# Redesigning a minibinder against a nucleoside 2-deoxyribosyltransferase-like protein

The target is a nucleoside 2-deoxyribosyltransferase-like protein from Chaetomiaceae, or possibly one domain of it.

Target sequence: MVTTVRKPLPTPPKAQVIPAPGRAPTTGKLSVFLAGSITASSAGPDWRLPLIESLRGHQLTLFNPLREDWNASWREDMSFGPFREQVDWEQDMQERADVLVVYFGAMTDAPISLLELGLSARSPTKKIIVVCHNLYPKLGYVEIVSRRLGLDFFKVGNEKDLLWGVQERLLKLLRARLPRRAPPGQQSQQSA

Starting binder, 63 residues: MREDLKEYLRILEEFAVDEEFREMLEEFKRLVAEGTEESYERASEVAKEFVRKNYRKYGSLRR

Backbone model:
Amino acid sequence: MVTTVRKPLPTPPKAQVIPAPGRAPTTGKLSVFLAGSITASSAGPDWRLPLIESLRGHQLTLFNPLREDWNASWREDMSFGPFREQVDWEQDMQERADVLVVYFGAMTDAPISLLELGLSARSPTKKIIVVCHNLYPKLGYVEIVSRRLGLDFFKVGNEKDLLWGVQERLLKLLRARLPRRAPPGQQSQQSA
Amino acid sequence: MREDLKEYLRILEEFAVDEEFREMLEEFKRLVAEGTEESYERASEVAKEFVRKNYRKYGSLRR
């Protein structure tokens, strides 16, 4: 009965969100690094926030490189420890995550995202989801390479389709990691 | 208007910085005004072409 369960399960665990530079042990059944363009604007927050909110009820670990405490005055070079810590964290967590999601937004270069995709794209054990806004200038190149390498690639024209497409793919992968429900009524299937 | 086309309009208006791109913006607007499913797909293709051309011409100097 319920009393034999190792942990109480009246509600499913919420997603674990690990923002940079956090290094807590992962608790989710699937870990995901959320790479890509920053889309925060006057119209709303960065795409990662509503995605994370939509995933809260699921057993995921979500690495979020976007942090509220980023200091715009940081030197961005090898000599500045906090910047080095951020870059090291990003590389470490991308390597550690089961899944890399990379979003390429409209009218942006996204050079660090392209580098991150390239570093991961040939790994045979990494699941990579590549999503491009229809108005990403290098869409054609990224699509051709993604398909050539067998990556999970899709295009979107708006944020709703971005969130839905990523959510659908992540939940499918998570379902593959969860134990199956016990079959109901095993007792009478075999005529006794 | 479809949400993607509203977003595309804002982007194209921001980047229509010369006569070629202003002409493409006007073509996009005309297609959106027609309001058929087919004209919306054509508008989307115009927007994609606009972005490819605009980025090729100006992209190293913008975001």

The structures and binding outcomes described here all come from computational prediction rather than measurement.

## The site

The binder meets the target with helices 1 and 3. Its I11, F15 and V51 cover a hydrophobic patch formed by target M107, L135 and P137, while its D4 rests on target G157. Around this patch, binder E7 hydrogen-bonds to target H133, binder Y8 to target N134, and binder Y55 to target D109 and K138.

Every change is made in the binder. Each design is built on and compared with the best one so far, called the parent.

## Design 1: D4→E + R63→K

Bottom line on D4→E + R63→K: predicted binding is essentially unaffected. In helix 1, the longer glutamate rests on target G157 just as aspartate does. At the end of the C-terminal tail, neither arginine nor lysine holds a steady contact. The starting binder remains the parent.

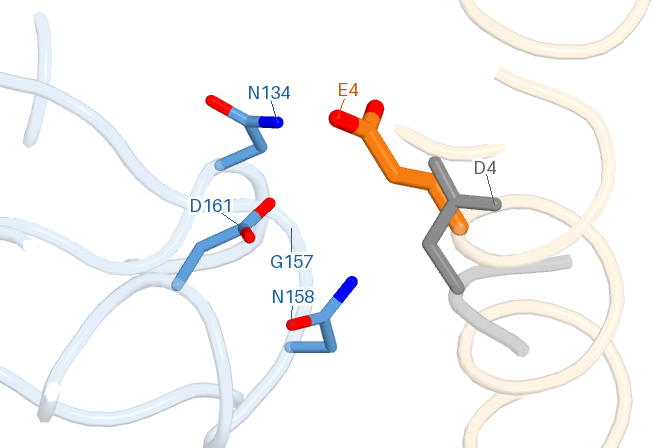
D4→E beside target N134, G157, N158 and D161, with the old side chain gray, the new one orange and target residues blue. These views use one predicted model apiece and draw its polar contacts as dashes; some don't hold up in repeat predictions, and the text doesn't count them.

## Design 2: K48→Q + V51→A

The pair K48→Q + V51→A gives a binder predicted to be tighter than the parent. In helix 3, position 48 only grazes target N134 and L135, before and after. Alanine at 51 keeps valine's contact with target L135 but gives up M107 and P137. A smaller side chain may let the helix sit more comfortably, although neither change is tested alone. Both are carried forward.

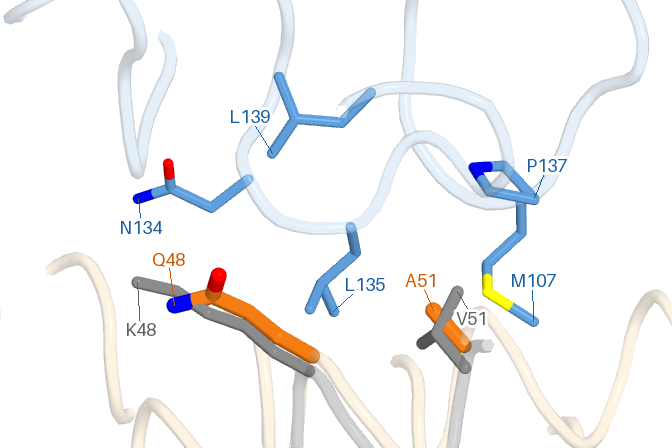
V51→A and K48→Q with target M107, N134, L135 and P137.

## Design 3: K6→E + A47→V

Note that K6→E + A47→V is expected to weaken the complex greatly. In the parent, binder K6 has no steady partner and A47 lightly touches target L135. The variant cannot be placed reliably, so crowding by the branched valine is only a guess, and the charge reversal may also matter. The parent stays.

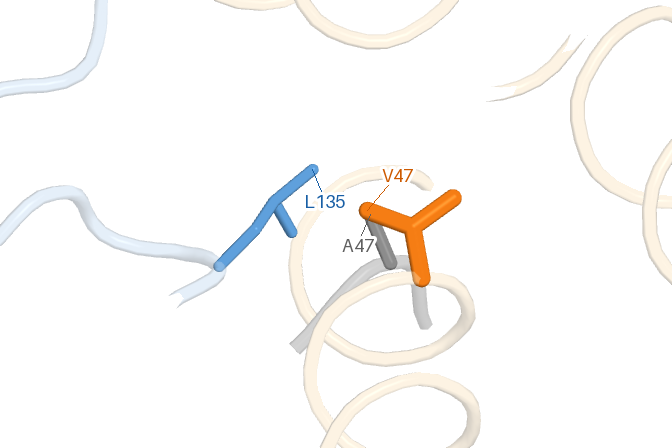
A47→V next to target L135.

## Design 4: A47→P + A51→E

With A47→P + A51→E, the binder likely ranks far below the parent. Both alanines lie by target L135, and again no trustworthy pose emerges. Proline may distort helix 3, while glutamate would bring a charge to a hydrophobic surface. Neither is kept.

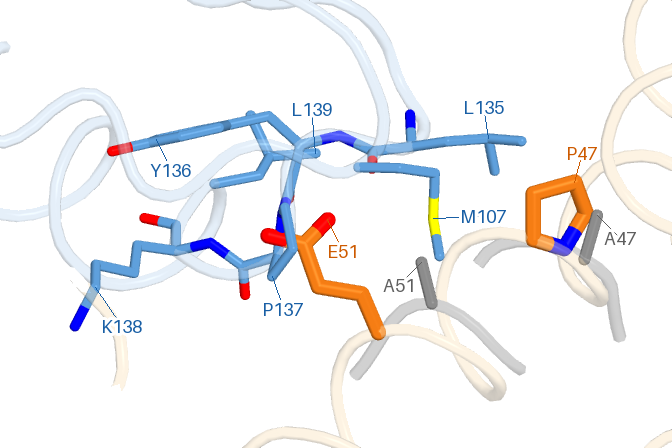
A51→E and A47→P laid onto the parent's pose, near target M107, L135 and P137.

## Design 5: E3→D + S60→G + L61→S

Calculations indicate that E3→D + S60→G + L61→S favors complex formation. Binder position 3 still skims target N158. Glycine at 60 loses serine's packing against target T108 and D109 and its hydrogen bond to the D109 backbone. The new S61 brushes target M107 and T108, where leucine has no steady contact. These contacts do not explain the gain, though a more flexible tail might. This design becomes the parent.

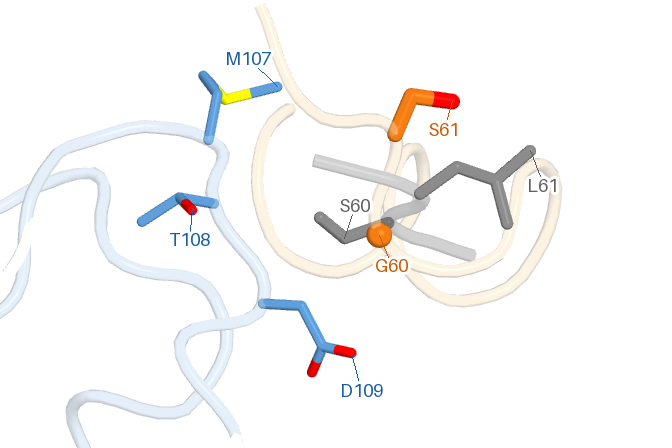
S60→G and L61→S beside target M107, T108 and D109.

## Design 6: D3→Q + F50→I

Should the binder carry D3→Q + F50→I, its predicted affinity falls. Glutamine lies more fully against target N158, and binder D4 gains a hydrogen bond there while nearing the like-charged target D161. Isoleucine loses phenylalanine's contact with target M107, and binder I11 moves from M107 to target A106. Uncovering the methionine plausibly outweighs the gains, and the parent stays.

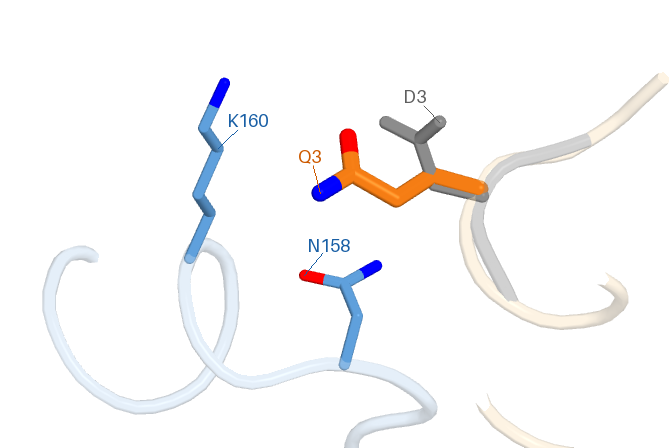
D3→Q near target N158 and K160.

## Design 7: F21→L + N54→H

Bottom line on F21→L + N54→H: improved predicted binding. Position 21, in helix 2, has no steady target contact in either form, and histidine at 54 lies against target M107 as asparagine does. The ring may cover the methionine better, or leucine may suit the binder's fold, but the contacts cannot tell us. Both changes are kept.

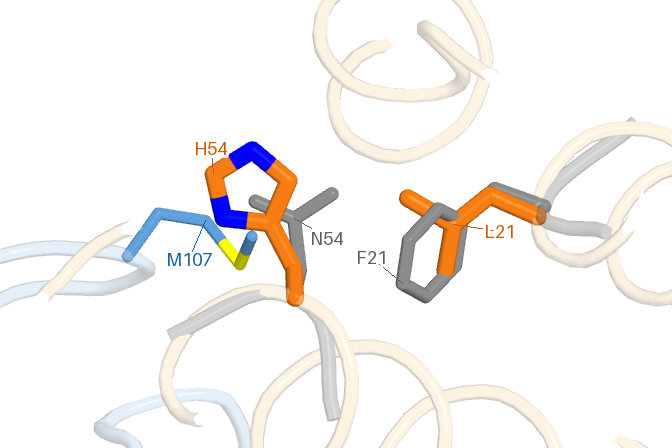
N54→H and F21→L, shown with target M107.

## Design 8: E7→A + Y55→V + R62→L

The combination E7→A + Y55→V + R62→L yields a binder modelled as tighter than the parent. Alanine gives up the hydrogen bond to target H133 but still touches N158. Valine loses tyrosine's hydrogen bonds to target D109 and K138 and nestles against M107, T108, D109 and P137. Where arginine only skims target D109 and K138, leucine lies against A40 and T108, and its backbone hydrogen-bonds to that of target I38.

The pose shifts too. Binder E14 gains a hydrogen bond to target S41, and binder D4 gains one to target N158, close to the like-charged D161. Giving up polar contacts can apparently pay when the binder settles into a better overall fit. This is the new parent.

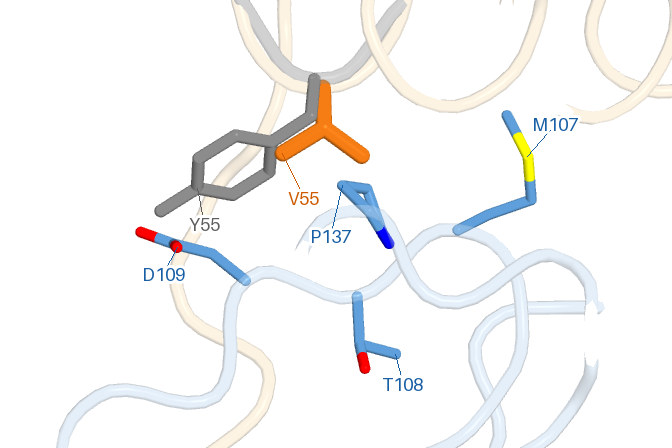
Y55→V with target M107, T108, D109 and P137, the old binder laid onto the new pose.

## Design 9: D4→E + L62→N + R63→L

Note that D4→E + L62→N + R63→L is expected to weaken the complex severely. In the current parent, binder R63 forms salt bridges with target E90 and E116, lies against I38 and I112, and makes backbone hydrogen bonds with I112 and S113. Leucine trades all of this for contact with target W70. Binder N62 disengages, and E4 lacks the hydrogen bond to target N158. Losing the tail's anchor is the likeliest cause, and the changes are dropped.

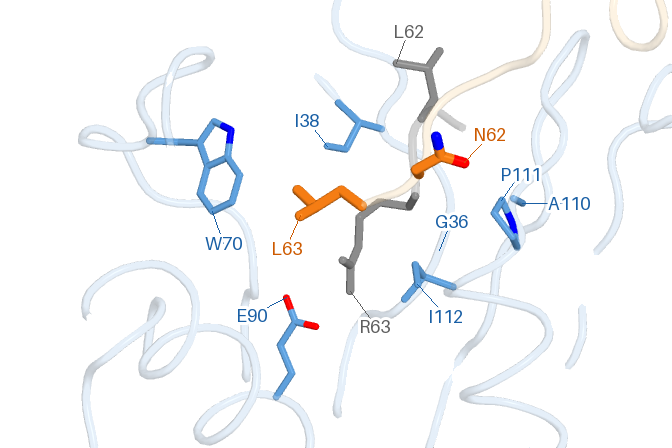
R63→L and L62→N among target I38, W70, E90 and I112.

## Design 10: E14→R + Q48→D

With E14→R + Q48→D, the binder likely ranks far below the parent. Arginine exchanges glutamate's hydrogen bonds to target S41 and S42 for contact with A43. The shorter aspartate loses glutamine's hydrogen bond to the backbone of target N134. Binder F15 and L62 also leave target A40, suggesting a wider loss of grip on that loop. The parent stays.

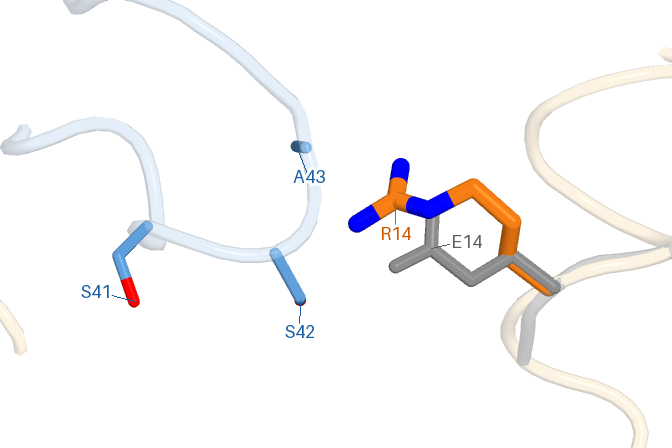
E14→R beside target S41, S42 and A43.

## Design 11: E14→D + R63→K

Calculations indicate that E14→D + R63→K disfavors complex formation. Lysine preserves the salt bridges to target E90 and E116 and most of arginine's other contacts. Aspartate loses target S41 and S42, and binder F15 and L62 again come off target A40. This points to side-chain reach at position 14, though the pair does not isolate it. Neither change is kept.

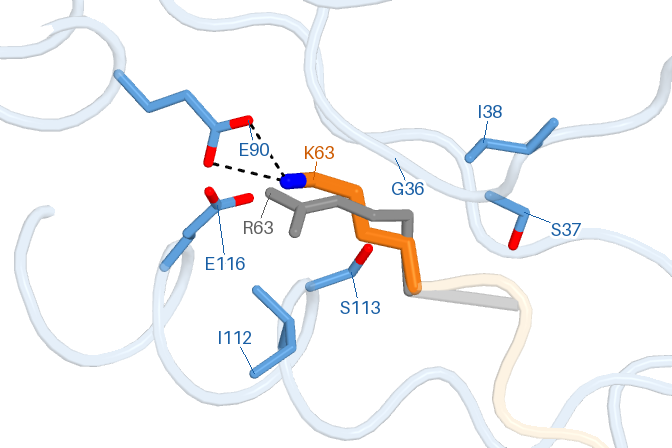
R63→K with target I38, E90, I112, S113 and E116.

## Design 12: R52→A + G60→A + L62→A

Should the binder carry R52→A + G60→A + L62→A, its affinity is expected to fall. Binder A60 gains contact with target T108, but A52 in helix 3 scarcely reaches target P137, against which arginine rests. Binder A62 loses leucine's packing and backbone hydrogen bond, and E14 lets go of target S41. The trimmed side chains probably cover too little surface. The parent stays.

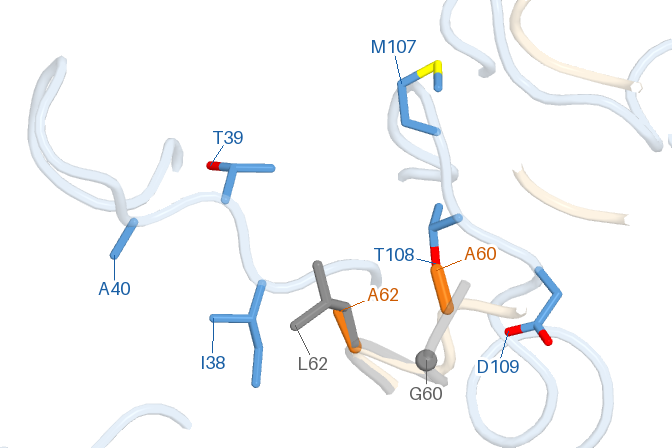
L62→A and G60→A near target I38, A40, T108 and D109.

## Design 13: D4→N + Y8→R

Bottom line on D4→N + Y8→R: much poorer predicted binding. Binder Y8 spans target H133, N134, L135 and G157 and hydrogen-bonds to N134, whereas arginine retains only L135. Asparagine at 4 removes the like charge near target D161 but loses the hydrogen bond to N158. A flexible, charged chain seems a poor substitute for the aromatic ring, and the design is set aside.

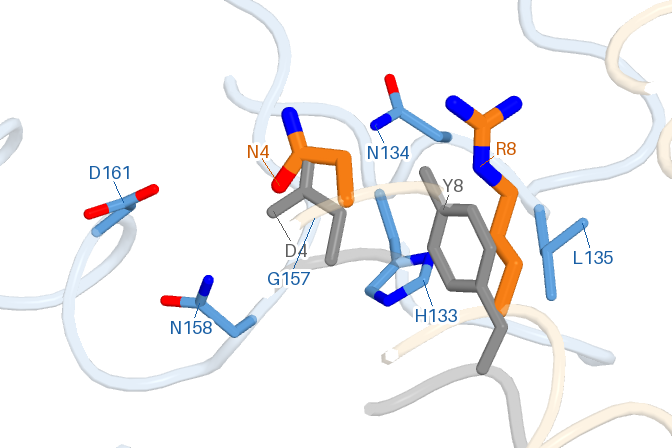
Y8→R and D4→N with target H133, N134, L135, G157, N158 and D161.

## Design 14: D3→Y + R52→S + L62→A

The set D3→Y + R52→S + L62→A produces a binder predicted to be looser than the parent. Tyrosine gains packing against target N158, while serine nearly loses target P137. This time binder A62 keeps the backbone bond to target I38 and contact with T108, but it misses A40. Binder E14 again leaves target S41, so the gain at position 3 apparently cannot offset the losses. The parent stays.

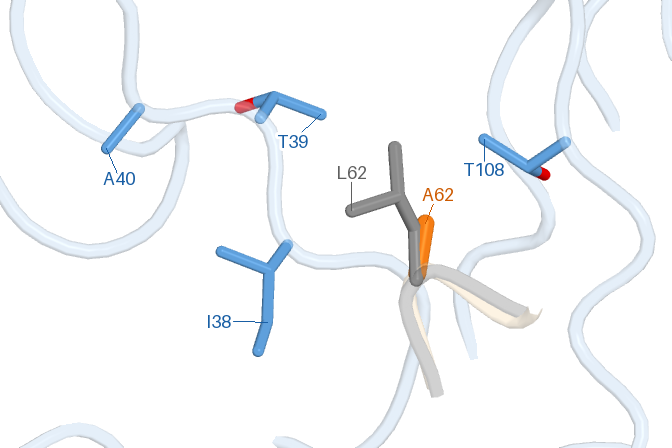
L62→A beside target I38, T39, A40 and T108.

## Design 15: D3→E + S61→L + L62→R

Note that D3→E + S61→L + L62→R is expected to weaken the complex. Position 3 remains marginal. In the parent, binder S61 rests on target P111 and shares a backbone hydrogen bond with target A110. After the changes, neither 61 nor 62 holds a steady contact, perhaps because the larger side chains fit poorly between the target's loops. None is carried forward.

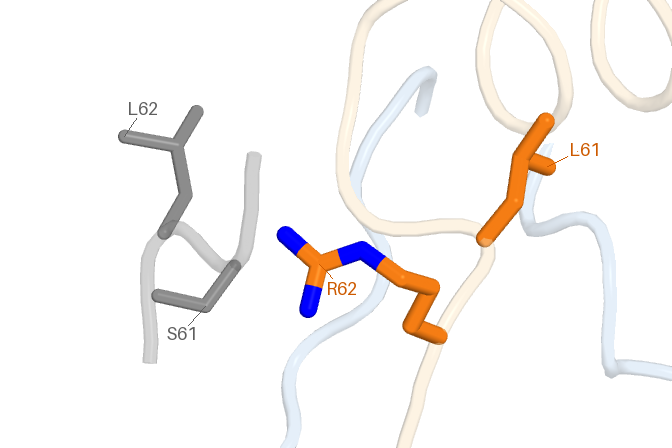
L62→R and S61→L, the old binder laid onto the new pose, with no target residue near enough to draw.

## Design 16: Q48→F + L62→F

With Q48→F + L62→F, the binder likely ranks below the parent. Binder F48 swaps the hydrogen bond to target N134 for packing against L135 and P137. Binder F62 merely grazes target S37 and I38, and E14 loses target S41. Hydrophobicity alone seems insufficient at 62, though the change at 48 may share the blame. The parent stays.

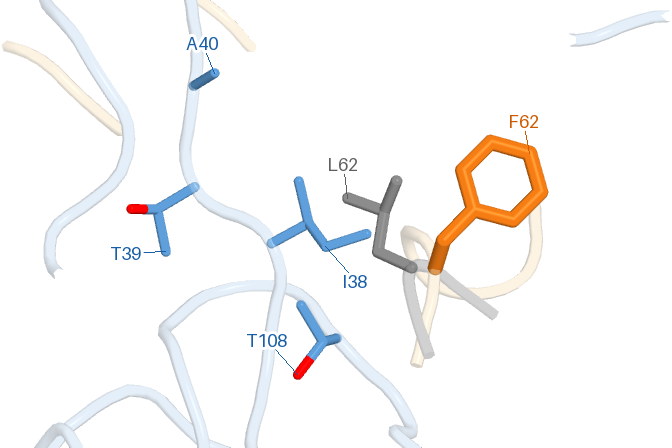
L62→F near target I38, T39, A40 and T108.

## What this target wants

Design 8 is the best overall, with predicted binding far better than that of the starting binder. It carries E3→D + E7→A + F21→L + K48→Q + V51→A + N54→H + Y55→V + S60→G + L61→S + R62→L.

Final sequence: MRDDLKAYLRILEEFAVDEELREMLEEFKRLVAEGTEESYERASEVAQEFARKHVRKYGGSLR

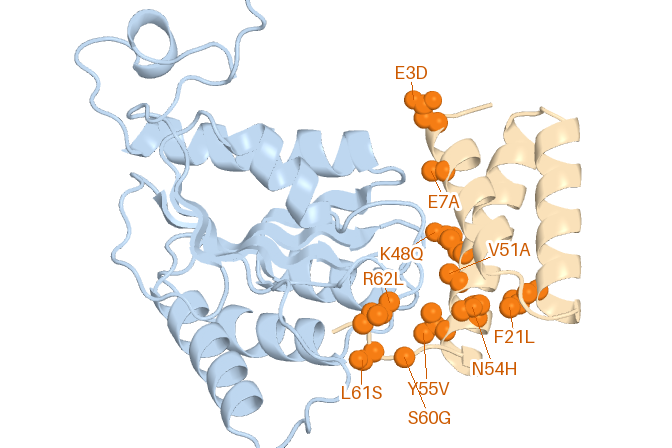
The final complex, with the target pale blue, the binder pale orange and side chains that differ from the start as orange spheres.

The predictions favor covering target M107, L135 and P137 with largely nonpolar side chains: binder I11, F15, F50, H54 and V55, with small alanines at 47 and 51 and the long R52 against target P137. Around this patch they favor hydrogen-bonding groups of suitable reach: binder Y8 and Q48 for target N134, binder D4 for target N158, and binder E14 for target S41 and S42.

In the tail, they favor compact residues at 60 and 61, leucine at 62, and a positive charge at 63 facing target E90 and E116, with the backbone of 61 to 63 hydrogen-bonded to the target.

Because the changes come in groups, advice on any single position is an inference. With that caution, the predictions argue against valine or proline at 47, an acid at 51, removing the aromatic rings at 8 and 50, shortening or reversing the charge of E14, replacing L62, and neutralizing position 63.